# A nanobody against the helix and loop surface of SecB

The chemical problem at this site was to cover a surface of mixed character. On the protein-export chaperone SecB from Eubacteriales, leucines and aromatic rings lay among amides and charged groups, spread over helices, strands and a loop. Burying nonpolar surface is generally favorable, but polar groups buried along with it lose their water and need new partners.

Target sequence: MESAFQYKKPYLQKVDYLINKEFDPKGKSSVEIQVNMSVELNKDSELSEATVALHVEIGEKDERSPYYIAVTEEARFKWDSGLTEEQIDRLLNQNAPTLLLSYIRPLVSQLTASSPYGAYDIPFMNFTERR

Starting nanobody (VHH), 121 residues: QVQLQESGGGLVQAGGSLRLSCAASGRTDSIVEVGWFRQAPGTEREFVAAILWVFGPTYYADSVKGRFTISIDKAKNTVYLQMNSLKPEDTAVYYCAALSYDEGGNASVYWGQGTQVTVSS

Predicted structure:
Amino acid sequence: MESAFQYKKPYLQKVDYLINKEFDPKGKSSVEIQVNMSVELNKDSELSEATVALHVEIGEKDERSPYYIAVTEEARFKWDSGLTEEQIDRLLNQNAPTLLLSYIRPLVSQLTASSPYGAYDIPFMNFTERR
Amino acid sequence: QVQLQESGGGLVQAGGSLRLSCAASGRTDSIVEVGWFRQAPGTEREFVAAILWVFGPTYYADSVKGRFTISIDKAKNTVYLQMNSLKPEDTAVYYCAALSYDEGGNASVYWGQGTQVTVSS
């Protein structure tokens, strides 16, 4: 299975990290942090290759959120003729973004742990419900 | 549907080791990621470690890095958590969870029943 669908090591394309110094968690009953994800997929079926980029945004730039974080990781994927088109599409739309998120999670955890508000760990995410 | 069964929990002295197992059955070809989580009484369930099913990369919470190792035996559809240098604060019920997609592309998280780990001083 692994030899039929391969990836090159993902790389960090972009990171933004901003603290909202005016955020005050005290006196609030709960804090909701927005997490938005988008996937950019550029598939070349003739060459059996694709580039997948995952963009993750966490929080807002205003006082409603403790911080704003934006991270983009990108990787190239290749496959051989042993896979069906359906298998390739599933791997690119489900497994590839999950791989990219696995590189983003430790970065976000470290960045948020450095904040005055404590570490945040990104939960499991569904990548097939993009609109 | 995916079913998960944890095993390997128990009582161990501080500094000791345990290996947890998470055996997956059912639609295992639909699994994309497996993780270990833990919950101590009076706390929220917290992330411990994860492994990607197809590619194999691993990820750890800072509190367990260097002490815990997640691995997979693909032939047995089983994910392991090797826990070394255990501390009393590692005492918790440990759960495995799998992120899985159905044929329509809908994702679900399936949870095991949990296995108790108790670390005595």

Every structure here was computed, and every verdict on binding came from a predicted score for the interface, not from measurement. Numbering runs sequentially along each chain and follows no antibody scheme. A script chose the edits, all on the binder, and each design was built on and compared with the running best.

## CDR1, CDR2 and the helical face

Design 1 was I31R/L52N. Ile31 in CDR1 had no consistent partner, while Leu52 in CDR2 rested on the target's helical Thr98, Leu99 and Ser102. The design was a poorer predicted binder than the start, and it could not be placed reliably on SecB. An amide may have suited that patch less than leucine did, though the new arginine could also have been responsible.

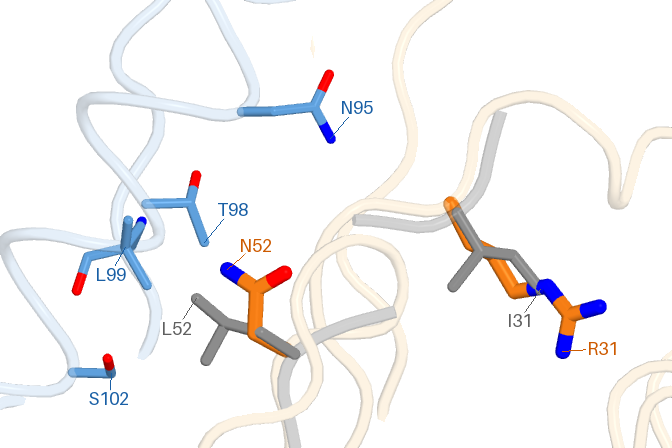
I31R/L52N near target Asn95, Thr98, Leu99 and Ser102, with old side chains gray, new ones orange and target residues blue. These views use one predicted model apiece and draw its polar contacts as dashes; some don't hold up in repeat predictions, and the text doesn't count them.

Design 2 combined V32N/E33L/F55S/A97V. In CDR1, Val32 grazed target Gln94, Asn95 and Thr98, while Glu33 lay against target Thr98 and Phe124 and formed a salt bridge with Arg105. Phe55 in CDR2 met target Phe5, Tyr7, Asn95 and Leu99, and Ala97 in CDR3 touched target Phe124. The set was expected to reduce affinity greatly, and no dependable pose emerged. Losing the aromatic ring or the carboxylate could have been costly, but the four edits could not be separated.

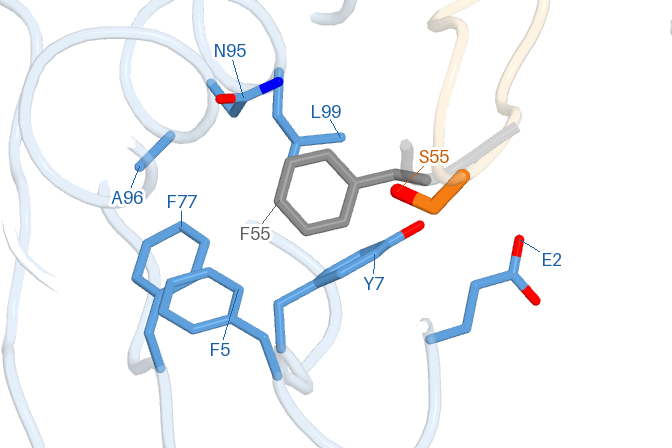
F55S laid onto the earlier pose, near target Phe5, Tyr7, Phe77, Asn95 and Leu99.

Design 3 made the CDR2 edit Y59Q, replacing a tyrosine that leaned on target Pro106. It was far superior by the score and became the running best. Gln59 now lay against target Phe124, and binder Val32 settled onto target Gln94 and Asn95. Binder Glu33 traded its Phe124 contact and Arg105 salt bridge for contact with target Met125. The slimmer, flexible side chain may have let the interface reseat, and that salt bridge was evidently dispensable.

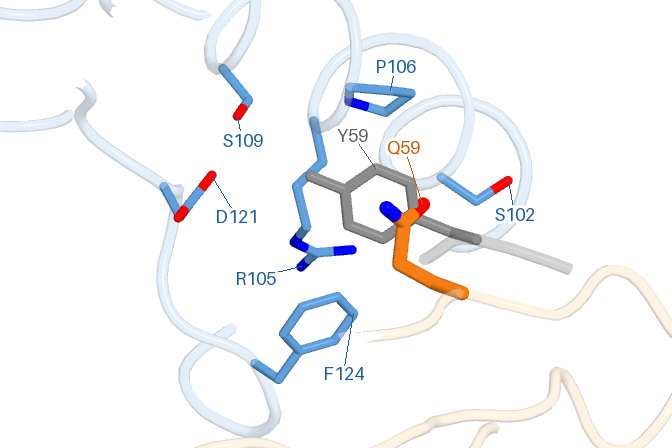
Y59Q near target Ser102, Arg105, Pro106 and Phe124.

Design 4 was L52N/F55A. Leu52 covered target Thr98 and Leu99, and Phe55 reached target Phe5, Tyr7, Phe77, Asn95 and Leu99. This was a much poorer predicted binder, with no trustworthy placement. Both edits removed hydrophobic surface facing target Leu99, a plausible cause that could not be assigned to either alone.

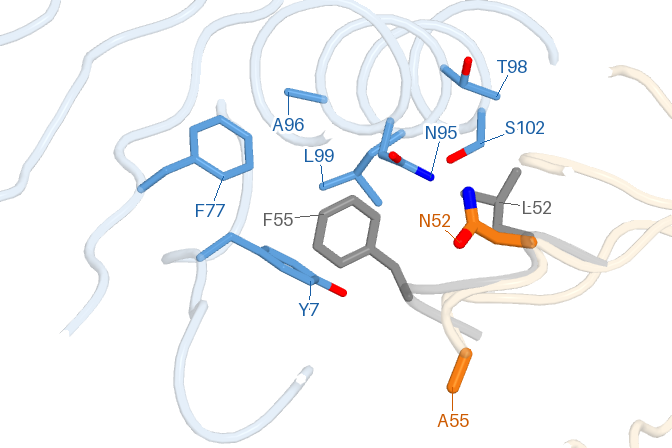
L52N/F55A laid onto the earlier pose, near target Tyr7, Phe77, Asn95, Thr98 and Leu99.

## The Phe124 loop and the aromatic pocket

Design 5 carried V109L in CDR3, where valine sat against target Met125. The edit was expected to reduce affinity sharply. Leu109 met target Phe124 instead, and binder Glu33 and framework Phe37 both lost Met125. Binder Gln59 left Phe124 for a hydrogen bond to the backbone of target Ser102, while Glu33 regained Phe124. The longer side chain probably disturbed a close fit around this loop.

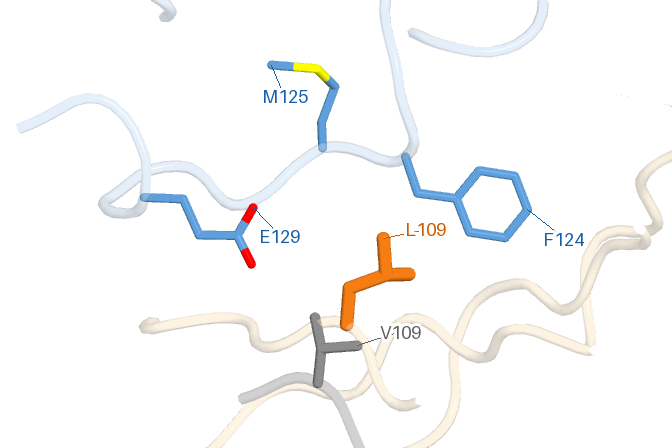
V109L near target Phe124, Met125 and Glu129.

Design 6 paired P57I/Y101F. Pro57 in CDR2 touched target Leu99, and Tyr101 in CDR3 touched target Gln94. The pair was a better predicted binder and was carried forward along with Gln59. Phe101 kept the Gln94 contact, while Ile57 only brushed target Tyr7, Leu99 and Ser102. These contacts did not explain the gain or show which edit supplied it.

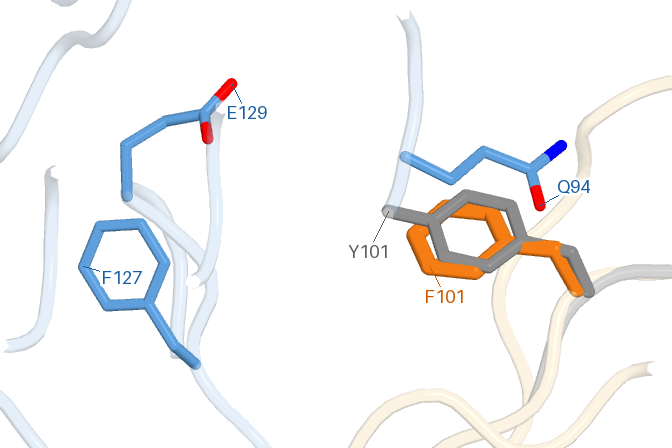
Y101F near target Gln94, Phe127 and Glu129.

Design 7 tested F55W on the ring nestled among target Phe5, Tyr7, Asn95 and Leu99. It was far inferior by the score, and its position on SecB was uncertain. Since this edit stood alone, aromatic character was clearly not enough. The larger indole probably did not fit the space that held a phenyl ring.

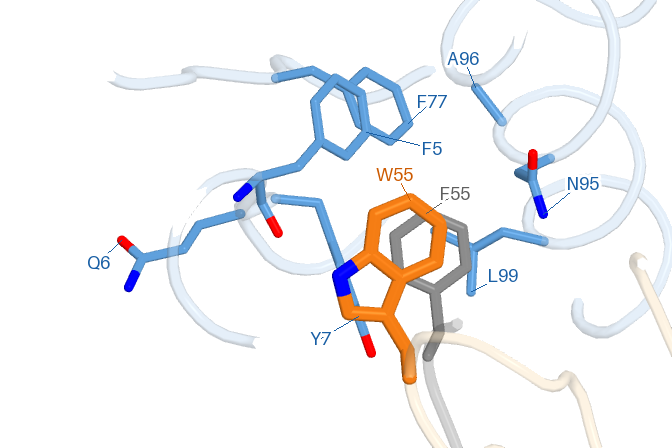
F55W laid onto the earlier pose, near target Phe5, Tyr7, Phe77, Asn95 and Leu99.

Design 8 introduced S30Q/Q59Y/L99G/F101Y. Ser30 in CDR1 had no regular contact, and Gln59 lay on target Ser102 and Phe124. In CDR3, binder Leu99 skimmed target Met125 and Phe101 met target Gln94. The combination was expected to enhance affinity and became the running best.

The restored Tyr59 now lay along target Arg105 and hydrogen-bonded to it, while Tyr101 reached target Gln94, Met125 and Phe127. Gln30 found no lasting partner, and Gly99 lightly touched the loop. Binder Val32 gained target Met125 and Glu33 gained Phe124, although Phe37 lost Met125 and Arg27 came near the like-charged target Arg90. Glycine may have made room for the loop, but no edit was isolated.

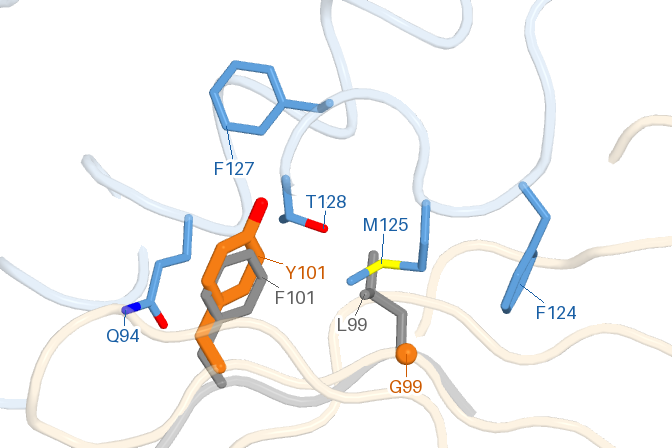
L99G/F101Y near target Gln94, Phe124, Met125 and Phe127.

## The arginines and the helix between them

Design 9 was Y59F, which removed only the hydroxyl from the tyrosine paired with target Arg105. It was a far poorer predicted binder. Phe59 rested on target Ser102 instead, and binder Glu33 lost both its packing against target Met125 and its hydrogen bond to that residue's backbone. The hydroxyl probably helped hold this arrangement together. Glutamine had also served in an earlier setting, suggesting that a polar tip mattered more than a ring.

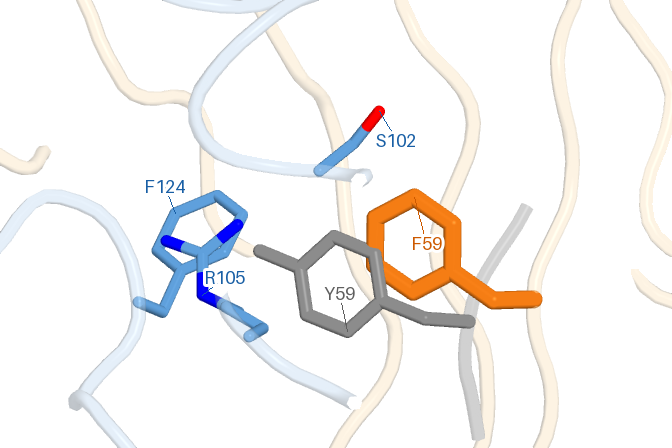
Y59F near target Ser102, Arg105 and Phe124.

Design 10 made D29Q/Y59F, altering both the CDR1 aspartate that formed a salt bridge with target Arg90 and the tyrosine bonded to target Arg105. By the score, it was markedly inferior. Gln29 held Arg90 through a backbone hydrogen bond, and Phe59 again moved to target Ser102. Binder Glu33 lost its bond to the target Met125 backbone, and Ala50 lost target Phe124. Because Y59F alone had caused a large drop, the salt bridge's value remained unclear.

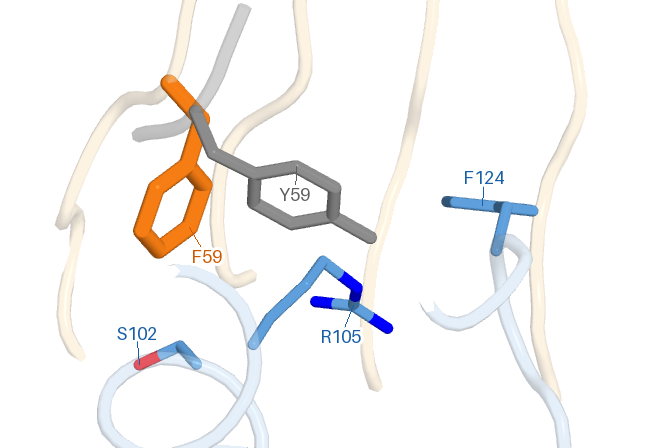
Y59F near target Ser102, Arg105 and Phe124.

Design 11 was L52F/F55E. Leu52 spanned target Thr98, Leu99 and Ser102, while Phe55 occupied the pocket of target Phe5, Tyr7, Phe77, Asn95 and Leu99. A large reduction in affinity was expected, and no convincing pose was found. Burying a carboxylate among those rings would be costly, and Phe52 may have crowded the helix as well.

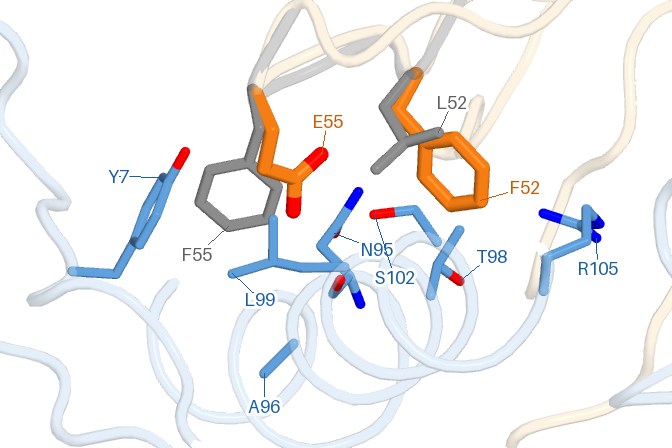
L52F/F55E laid onto the earlier pose, near target Tyr7, Asn95, Thr98, Leu99 and Ser102.

## The loop backbone and the rim

Design 12 carried E33I. Glu33 lay against target Phe124 and Met125 and hydrogen-bonded to the Met125 backbone. The result was a much poorer predicted binder. Ile33 kept only the Phe124 contact. Glutamate apparently supplied both carbon for packing and a polar end for the backbone, whereas isoleucine offered only the carbon.

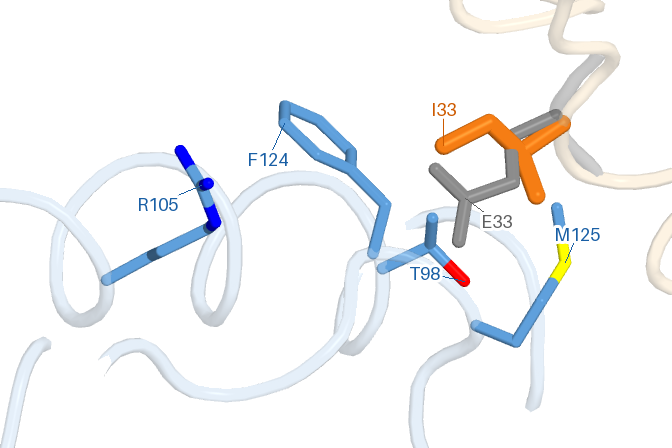
E33I near target Thr98, Arg105, Phe124 and Met125.

Design 13 joined I57Y/E103L. Ile57 by now sat on target Leu99 and Tyr103, and binder Glu103 in CDR3 was close to the like-charged target Glu86. The design was far inferior by the score. The pose shifted, with Tyr57 on target Pro106, Leu103 lacking a stable partner and binder Tyr101 parted from target Met125. Any relief of repulsion was outweighed, perhaps because the bulky tyrosine displaced CDR2, though neither edit was tested alone.

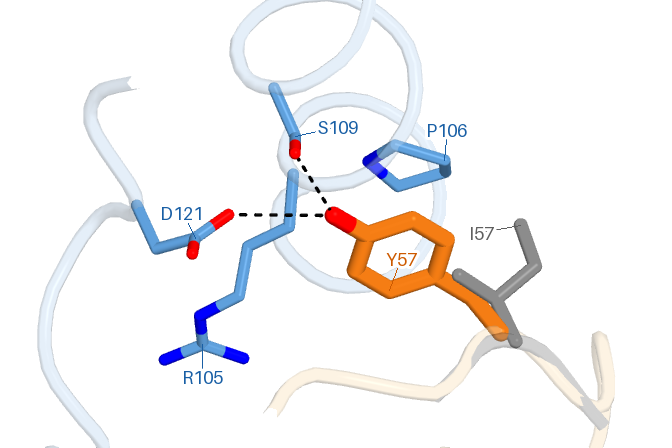
I57Y near target Arg105, Pro106, Ser109 and Asp121, with the old binder laid onto the new pose.

Design 14 made S100V in CDR3, where serine only grazed target Met125. Predicted binding was essentially unchanged, and the edit was not kept. Val100 made the same glancing contact, so this position probably lay too far out for added hydrophobic surface to count.

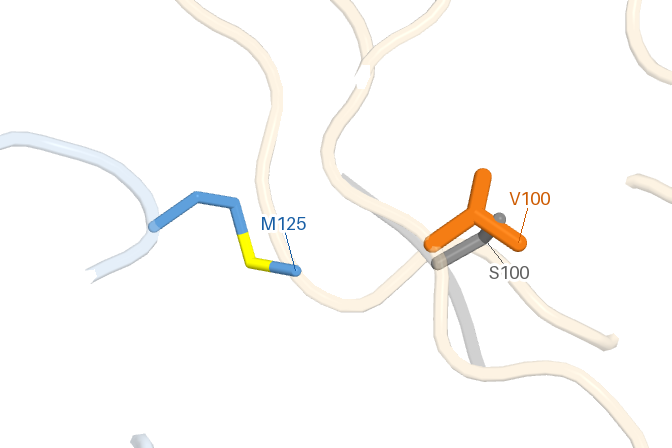
S100V beside target Met125.

Design 15 tested A107Y, at another CDR3 residue in faint contact with target Met125. It was expected to reduce affinity. Tyr107 reached target Arg130, and binder Val32, Phe37 and Tyr59 gained target Asn95, Met125 and Phe124, respectively. However, Val32 lost Met125, and binder Glu33 lost Phe124 and its backbone hydrogen bond. The new contacts seemingly did not repay that disturbance of the loop.

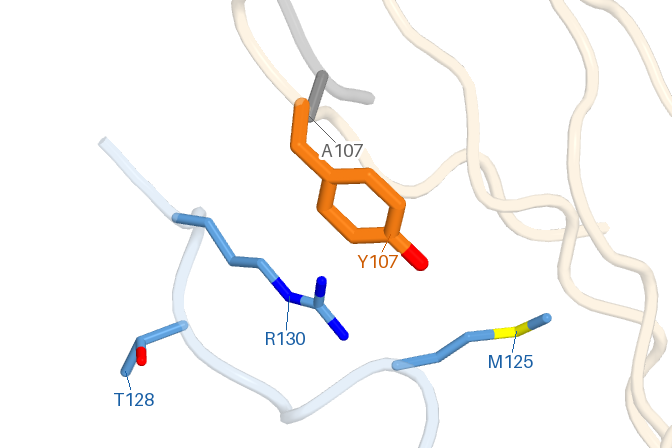
A107Y near target Met125, Thr128 and Arg130.

Design 16 combined E33A/V34M/I57P/G99L. Glu33 gripped target Phe124 and Met125, backbone included, and neighboring Val34 brushed Phe124. Ile57 covered target Leu99 and Tyr103, while Gly99 skirted Phe124 and Met125. This was a far poorer predicted binder that could not be positioned with confidence. Losing the carboxylate was a likely contributor, given E33I, but the other edits may have added to the cost.

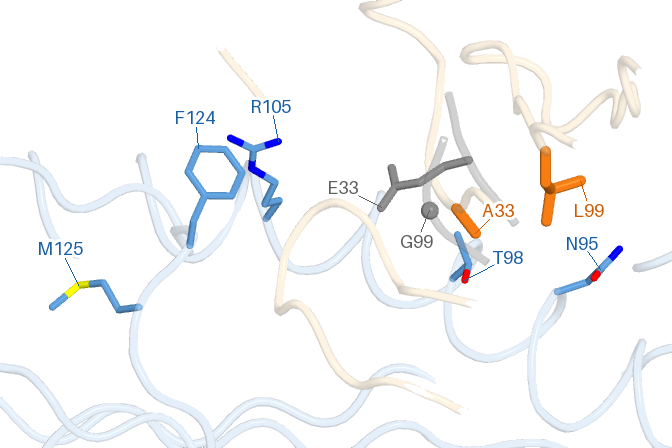
E33A/G99L near target Asn95, Thr98, Arg105, Phe124 and Met125.

## What the target wants from a binder

Design 8 was the overall best, a far better predicted binder than the start, with a confidently modelled interface. With both tyrosines restored, its net edits were just S30Q/P57I/L99G.

Final sequence: QVQLQESGGGLVQAGGSLRLSCAASGRTDQIVEVGWFRQAPGTEREFVAAILWVFGITYYADSVKGRFTISIDKAKNTVYLQMNSLKPEDTAVYYCAAGSYDEGGNASVYWGQGTQVTVSS

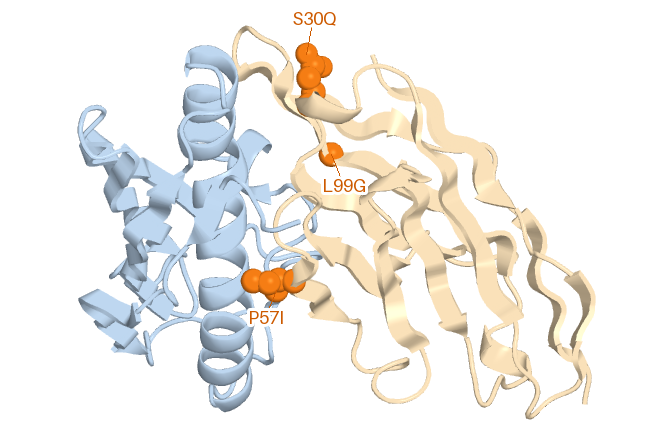
The final complex, with SecB pale blue, the nanobody pale orange and side chains that differ from the start as orange spheres.

The predictions favor a closely fitted hydrophobic CDR2: Phe55 in the pocket of target Phe5, Tyr7, Phe77 and Leu99, with Leu52, Val54 and Ile57 along the helical face. The evidence is firmest for Phe55, since positions 52 and 57 changed only alongside others and Val54 was never varied.

At the target's Phe124 and Met125, the predictions favor a compact Val109 and a Glu33 that can hydrogen-bond to the backbone, supported by binder Val32, Phe37, Ala50, Ala97 and Tyr101. Binder position 59 appears to need a polar tip, which in the final setting was a tyrosine hydroxyl reaching target Arg105.

They disfavor extra bulk at binder positions 55, 107 and 109, and purely nonpolar side chains at 33 and 59. Designs that put a small or charged residue at 55 also fared poorly, though always with other edits present. Like charges at the rim were tolerated, and the predictions give more reason to preserve the central packing and hydrogen bonds than to add contacts at the edge.